Client: How does an antibody grip a surface that mixes small hydrophobic patches with charged side chains and an exposed strand edge? My target is a DUF2188 domain-containing protein from Actinomycetes.

Target: MAKGDIETYNEDGQWKNRPEGNQRASTVHDTKAEAEATGRQMASERDVEHVIKKQDGTISEKNTYPRSRDPRQIKG

Starting Fv: VH: QVQLVQSGAEVKKPGSSVKVSCKASGYTFTNKAMSWVRQAPGQGLEWIGGIFPGFDLANYNAKFQGRVTITVDKSTTTAYMELSSLRSEDTAVYFCARDAFRDGGLTMDVWGQGTTVTVSS VL: DIQMTQSPSSLSASVGDRVTITCKASQSINDALAWYQQKPGKAPKFLIYAASSLASGVPDRFSGSGSGTDFTLTISSLQPEDFATYFCQQTLFYPPTFGQGTKLEIK

In silico complex, binder last:
Amino acid sequence: MAKGDIETYNEDGQWKNRPEGNQRASTVHDTKAEAEATGRQMASERDVEHVIKKQDGTISEKNTYPRSRDPRQIKG
Amino acid sequence: QVQLVQSGAEVKKPGSSVKVSCKASGYTFTNKAMSWVRQAPGQGLEWIGGIFPGFDLANYNAKFQGRVTITVDKSTTTAYMELSSLRSEDTAVYFCARDAFRDGGLTMDVWGQGTTVTVSS
Amino acid sequence: DIQMTQSPSSLSASVGDRVTITCKASQSINDALAWYQQKPGKAPKFLIYAASSLASGVPDRFSGSGSGTDFTLTISSLQPEDFATYFCQQTLFYPPTFGQGTKLEIK
Repeated sequence: MAKGDIETYNEDGQWKNRPEGNQRASTVHDTKAEAEATGRQMASERDVEHVIKKQDGTISEKNTYPRSRDPRQIKG
Repeated sequence: QVQLVQSGAEVKKPGSSVKVSCKASGYTFTNKAMSWVRQAPGQGLEWIGGIFPGFDLANYNAKFQGRVTITVDKSTTTAYMELSSLRSEDTAVYFCARDAFRDGGLTMDVWGQGTTVTVSS
Repeated sequence: DIQMTQSPSSLSASVGDRVTITCKASQSINDALAWYQQKPGKAPKFLIYAASSLASGVPDRFSGSGSGTDFTLTISSLQPEDFATYFCQQTLFYPPTFGQGTKLEIK
């Protein structure tokens, strides 16, 4: 998984999305399906891969999306 | 300039449905998530759900799951929110709002003017 | 769901006053907090994101601070156009949730 790819993973019973290399999650969800949907959008907007992990931390899916518009991230 | 223009006010009976439209312009419609938020009288703001137009993929607040459908028409850059089985407590102003960032957090930088939905017997 | 509690519910102040509004999250949301201004009959207007960053076009008399659970919005010198209701929003947990609002009235 390359730096900046969006990771959808479970931590302490919560489904989370995080750019690879970040310490903290960007979003937290009650269900895997909700987290996957948000992570898919984040990865597409950032032109990076979306990696979905199982609850045990192994990779369940790895998805590549077409390049999106030059998205700007205001949040630092 | 970015603009979100919503359909007009609705008066509905309990048990019926309402469908509100939100026409987007001034940006690439498929690049930003679109949310629906309502404001009941005497209440704060409540996120209903949203959609990622590029995937035609909606997320819903569990409170509304089963009663709400959010869709888009990419050819007209219009988002729709349909709320069914209306109750008097669904009386509110309904806003569409565009996501500002790419972090999934749904900070809403541009809002529509609001659509008043009144549910009365 | 994450509860966002604002205080005070309302306040009155004079033009030129320094005004502080608080927002408390029911659990840590890091810095994932936005502020909005809403005038009667209008949609909310985006003011602040990431607790302390000003949105484009927002006057620098507005500032935000805080992290974790406790956040503040400050208007350093109140202007007549700042009469409005202010809402905070957490943006970490789904569903995103808003405070109940703080109505700012001009004396």

Consultant: Every structure and outcome here is a computer prediction, with nothing measured. Binder residues carry HC or LC, for heavy or light chain, and all others are the target's. Numbering is sequential along each chain.

Initially, HC Phe52, HC Phe55 and HC Leu57 cover a target helix around Ala37 and Gln41, while HC Arg102 reaches Glu45 and Arg46. LC Leu92 and LC Tyr94 pair their backbones with the strand at Val28. Each round is compared with the best design so far, the reference.

Client: What happens with HC A33Y, L57Y and D103M, one in each heavy-chain CDR?

Consultant: Predicted affinity falls. HC Leu57 originally rests on Ala37, while the other two only graze the target. The variant has no reliable pose, so crowding by the tyrosines is only a possibility.

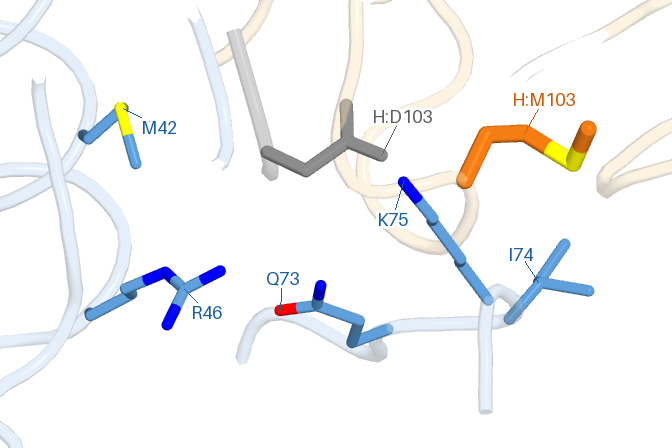
HC D103M is overlaid on the reference pose near Met42 and Arg46, with the old side chain gray, the new orange and target residues blue. Dashes in these pictures mark polar contacts in a single prediction; the description keeps to bonds found in a majority of the models.

Client: And HC T28H in CDR-H1, with HC D99M and F101L in CDR-H3?

Consultant: Predicted affinity rises sharply, and this becomes the reference. Positions that made little or no contact now engage in a shifted pose. HC His28 meets Asp70, HC Met99 brushes Glu45, and HC Leu101 lies against Thr38 and Gln41 while its backbone hydrogen-bonds to Glu45. HC Lys32 gains a salt bridge to Glu45 and HC Leu106 reaches Thr27, though HC Phe55 leaves Ser44 and Tyr65. Removing an acid near Glu45 may relieve repulsion, but no mutation can be credited alone.

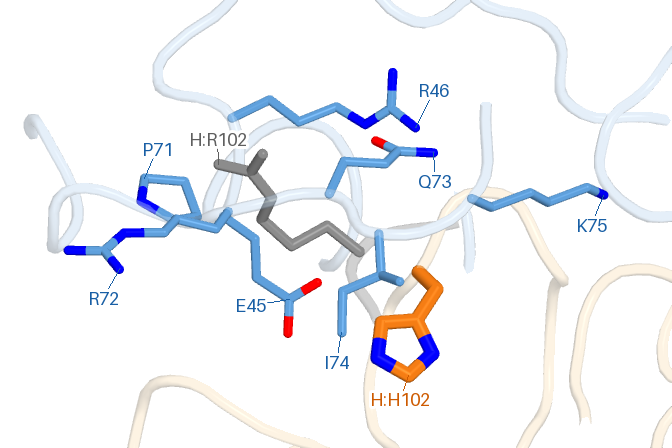
HC R102H is overlaid on the reference pose near Glu45 and Arg46.

Client: What about HC A100T and L101F, both in CDR-H3?

Consultant: The pair is predicted to be tolerated, leaving the reference unchanged. HC Thr100 hydrogen-bonds to Glu45, which alanine only skims, and the ring extends packing to Met42 and Glu45. However, LC Tyr94 loses its backbone bond to Val28, perhaps offsetting those gains.

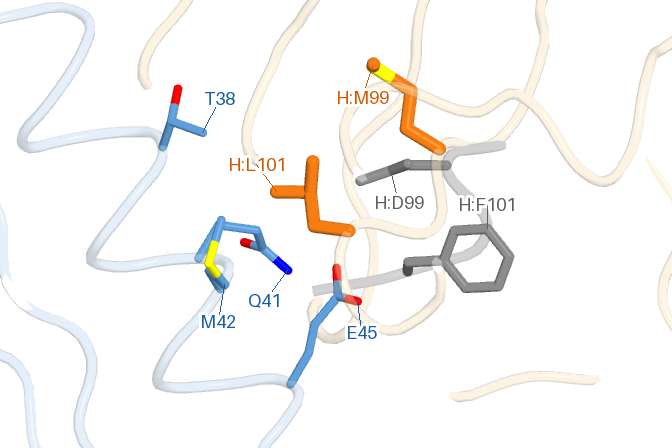
HC F101L and D99M appear near Thr38, Gln41 and Glu45, with the old binder overlaid on the new pose.

Client: Going back to the starting design, what about the round that comes before HC T28H, D99M and F101L, which pairs HC R102H in CDR-H3 with LC D31N in CDR-L1?

Consultant: It is inferior to the start by the score. HC Arg102 lies against Glu45 and bonds through its backbone to Arg46, whereas LC Asp31 has no lasting contact. The variant cannot be placed confidently, so the cause stays open.

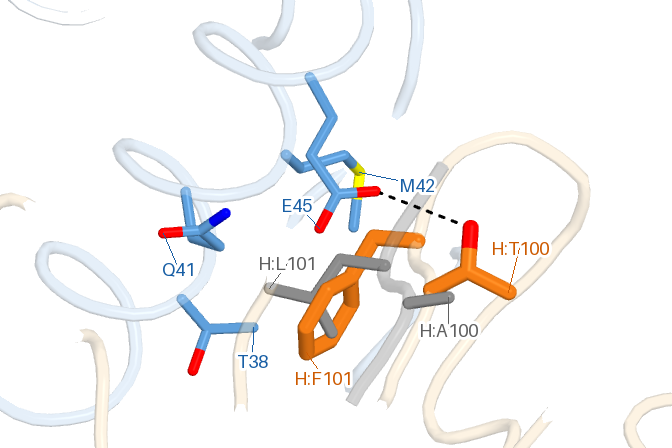
HC L101F and A100T are shown with Thr38, Gln41, Met42 and Glu45.

Client: On the current reference, how do HC A100V and R102P fare with LC F93L in CDR-L3?

Consultant: They are predicted to be damaging. HC Pro102 touches Glu45 and Arg46 but loses arginine's hydrogen bonds, plausibly in part because proline lacks a backbone NH. HC Val100 makes no lasting contact, and LC Leu93 still meets Val28. The LC Tyr94 bond to Val28 also disappears.

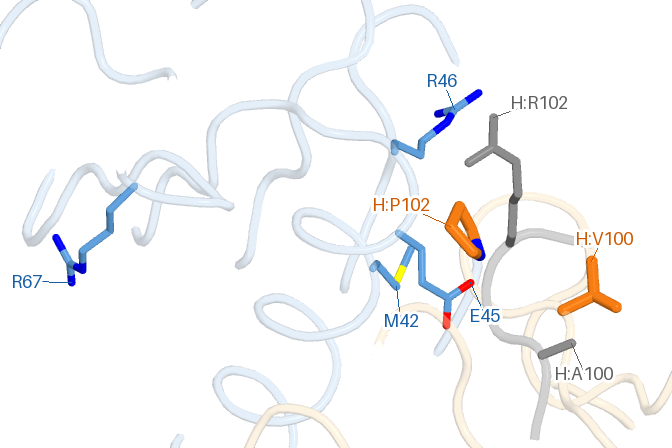
HC R102P and A100V are shown with Met42, Glu45 and Arg46.

Client: And HC A100T with D103G, within CDR-H3?

Consultant: This is predicted to be advantageous, and both are carried forward. The threonine hydroxyl can bond to Glu45, while HC position 103 has no steady contact before or after. The pose shifts, and Gln41 exchanges its contacts with HC Asn31 and the CDR-H2 rings for HC Lys32 and the HC Ala33 backbone.

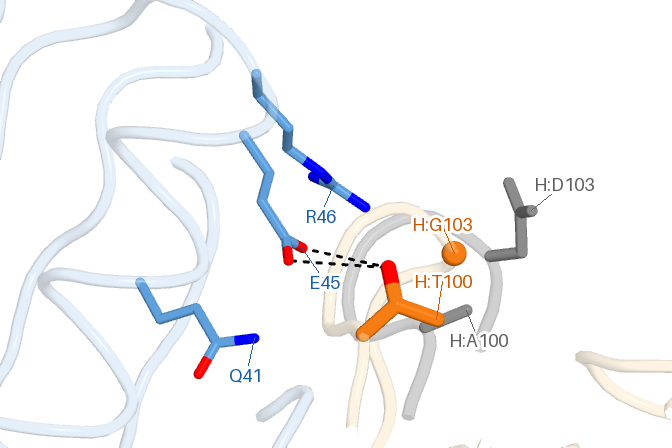
HC A100T and D103G are shown with Gln41, Glu45 and Arg46.

Client: What does HC L101F do alone?

Consultant: Predicted affinity holds level, so leucine stays. Both side chains cover Thr38, Gln41 and Met42. This variant differs from the earlier HC A100T and L101F variant only by HC D103G, yet matches a better reference. That points to the glycine as useful, perhaps through loop flexibility or removal of a charge.

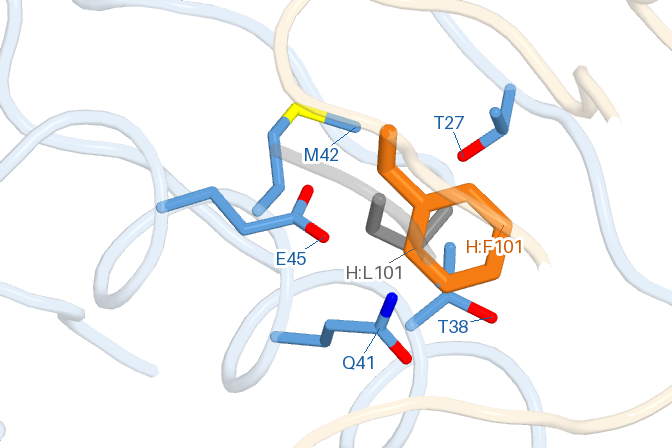
HC L101F is shown with Thr38, Gln41, Met42 and Glu45.

Client: What about HC A33H and L57M, with LC N30W in CDR-L1?

Consultant: Predicted affinity falls steeply. In the reference, the HC Ala33 backbone bonds to Gln41, HC Leu57 touches target Ala33, and LC Asn30 rests against Arg24. The larger rings may not fit, but no dependable pose is available to show it.

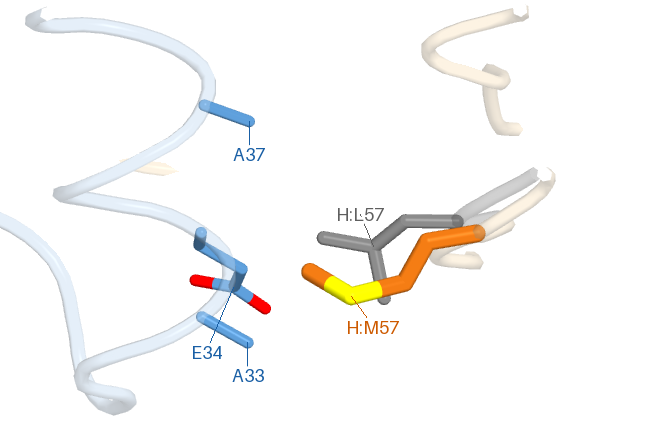
HC L57M is overlaid on the reference pose near target Ala33, Glu34 and Ala37.

Client: And HC R102I and G104S, with LC N30D?

Consultant: The set is inferior by the score. HC Ile102 keeps backbone bonding to Glu45, and LC Asp30 still meets Arg24. HC Ser104 loses glycine's backbone bond to Ser26, and the pose shifts, parting HC Lys32 and HC Ala33 from Gln41. Glycine may permit a loop shape that serine disfavors, though its effect is not isolated.

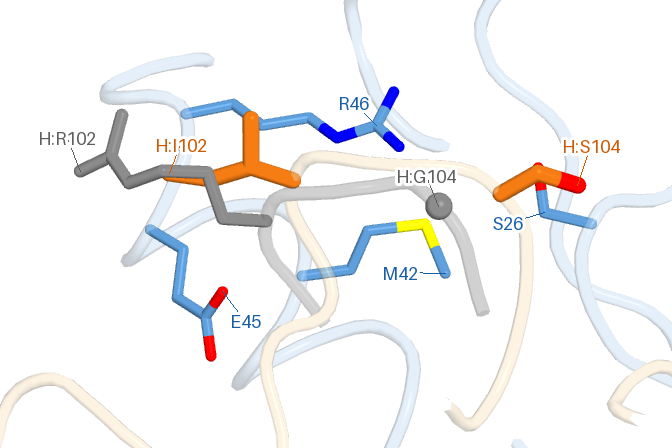
HC R102I and G104S are shown with Ser26, Glu45 and Arg46.

Client: How about HC K32R in CDR-H1, with HC F52E and F55S in CDR-H2?

Consultant: They are predicted to be severely damaging. The reference rings cover Ala37, Thr38 and Arg40, and the lysine pairs with Glu45. No credible pose emerges. Polar replacements probably strip the helix of its hydrophobic cover, although the arginine could contribute too.

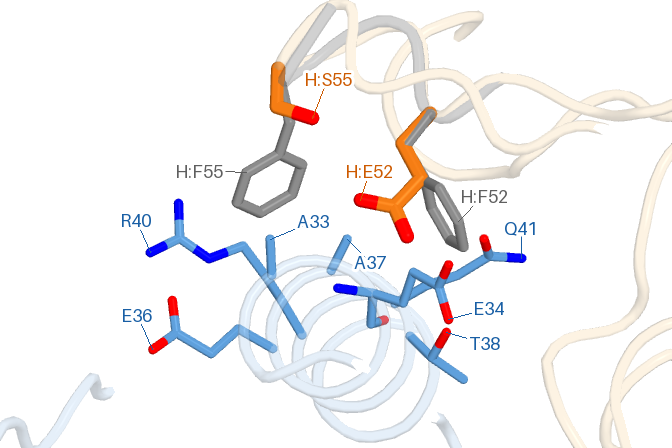
HC F52E and F55S are overlaid on the reference pose near Ala37, Thr38 and Arg40.

Client: And HC F52M by itself?

Consultant: Predicted affinity falls a long way. Methionine still reaches Ala37 and Thr38 and adds Gln41, but the pose moves. HC Lys32 and HC Ala33 lose Gln41, and HC Leu57 leaves target Ala33. A flat, rigid ring seems to seat the helix in a way that a flexible hydrophobic chain cannot.

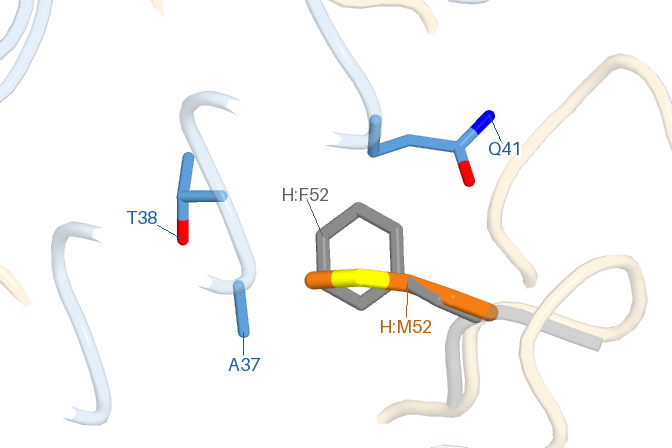
HC F52M appears near Ala37, Thr38 and Gln41, with the old binder overlaid on the new pose.

Client: What does HC G105P do in CDR-H3?

Consultant: It is predicted to be damaging. Like glycine, proline only grazes Ser26 and Thr27, and it also brushes Arg46. The pose shifts, again separating HC Lys32 and HC Ala33 from Gln41, so the cost may come from constraining the backbone.

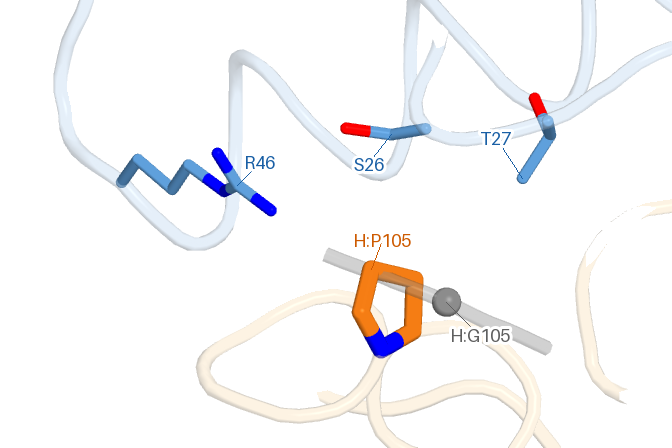
HC G105P is shown with Ser26, Thr27 and Arg46.

Client: And HC R102Q and L106K, with LC F93Y?

Consultant: That is far inferior by the score. The original residues contact Glu45, Thr27 and Val28, respectively, and the variant has no trustworthy pose. Burying a lysine charge where leucine meets Thr27 is one plausible cause.

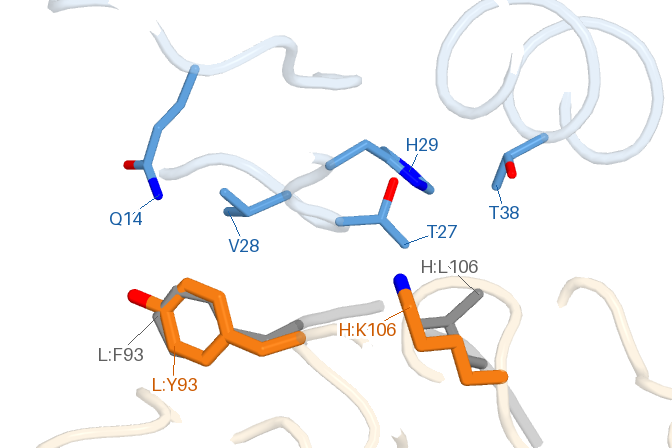
LC F93Y and HC L106K are overlaid on the reference pose near Thr27, Val28 and His29.

Client: What about LC F93Q alone?

Consultant: Predicted affinity rises, and this becomes the reference. Glutamine lies against Val28 as phenylalanine does, while some contacts elsewhere disappear, including the HC Gly104 bond to Ser26. The contacts do not explain the gain.

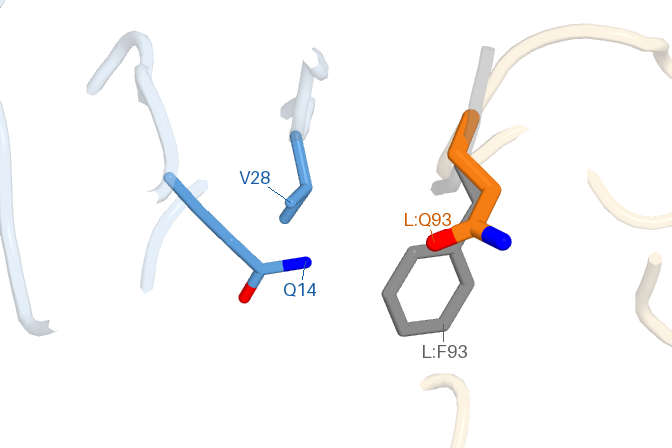
LC F93Q is shown with Gln14 and Val28.

Client: And HC L101F with R102S?

Consultant: They are predicted to be tolerated, and the reference stands. Phenylalanine keeps leucine's contacts. Serine loses arginine's side-chain bond to the Glu45 backbone but retains its own backbone bonds to Glu45 and Arg46, suggesting that the main chain matters most here.

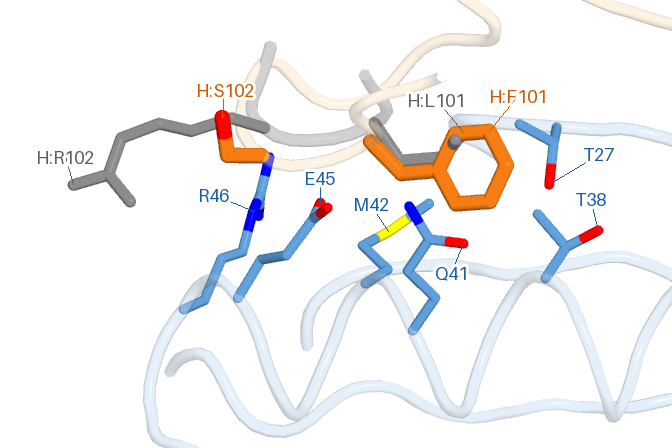
HC L101F and R102S are shown with Thr38, Met42, Glu45 and Arg46.

Client: How do HC L57F and N59D in CDR-H2 fare with HC G105R?

Consultant: Predicted affinity drops heavily. In the reference, HC Leu57 touches target Ala33, HC Asn59 hydrogen-bonds to Glu34, and HC Gly105 skims Ser26 and Thr27. Aspartate could repel Glu34 and the larger residues could clash, but the variant's placement is uncertain.

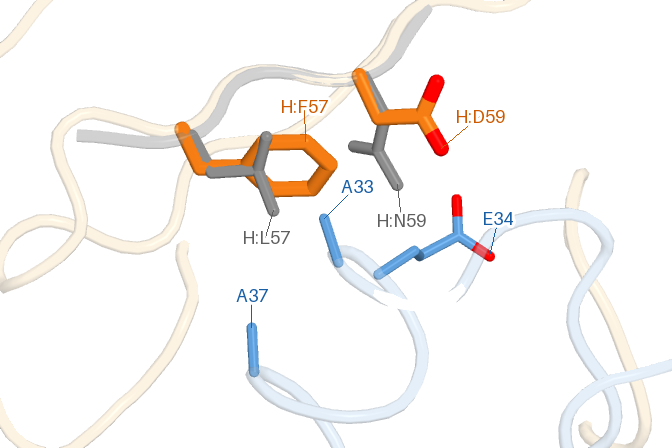
HC L57F and N59D are overlaid on the reference pose near target Ala33, Glu34 and Ala37.

Client: And HC K32H with F52L?

Consultant: The pair is predicted to be strongly damaging, and no reliable pose results. Mostly neutral histidine would be a poor substitute in the Glu45 salt bridge, and leucine lacks the ring that covers Ala37 and Thr38. Either or both may be responsible.

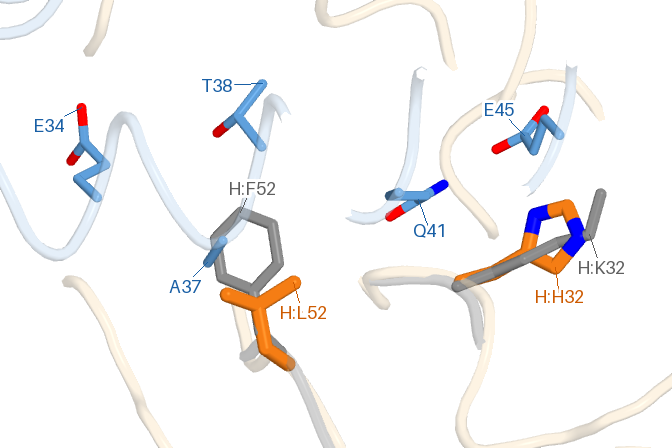
HC F52L and K32H are overlaid on the reference pose near Ala37, Thr38, Gln41 and Glu45.

Client: Which design is best overall?

Consultant: The one carrying HC T28H, D99M, A100T, F101L and D103G with LC F93Q. It is far superior to the start by the score, and its predicted interface is confident.

Final Fv: VH: QVQLVQSGAEVKKPGSSVKVSCKASGYHFTNKAMSWVRQAPGQGLEWIGGIFPGFDLANYNAKFQGRVTITVDKSTTTAYMELSSLRSEDTAVYFCARMTLRGGGLTMDVWGQGTTVTVSS VL: DIQMTQSPSSLSASVGDRVTITCKASQSINDALAWYQQKPGKAPKFLIYAASSLASGVPDRFSGSGSGTDFTLTISSLQPEDFATYFCQQTLQYPPTFGQGTKLEIK

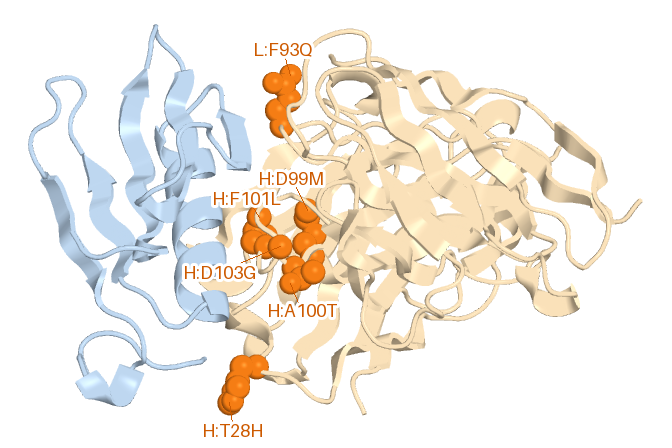
The whole final complex shows the target in pale blue and the binder in pale orange, with side chains that differ from the start as orange spheres.

Client: So what does this target want from a binder?

Consultant: The predictions favor hydrophobic cover on the helix: phenylalanine at HC 52, flanked by HC Phe55 and HC Leu57, and leucine or phenylalanine at HC 101. Polar partners surround it. Glu45 takes a positive charge from HC Lys32, a hydrogen bond from HC Thr100 and backbone bonds from HC 101 and 102, the latter accepting arginine or serine. Gln41 bonds to the backbones of HC Ala33 and HC Met99, and Glu34 to neutral HC Asn59.

Along the strand, they favor HC Leu106 against Thr27, LC Leu92 pairing its backbone with Val28, glutamine at LC 93 and LC Tyr94 against His29. Glycine appears to suit HC 103 and 105.

They most clearly disfavor methionine at HC 52 and proline at HC 105. Less certainly, since those mutations come in groups, they argue against bulk at HC 33, charge at HC 106, and acids facing Glu34 or Glu45.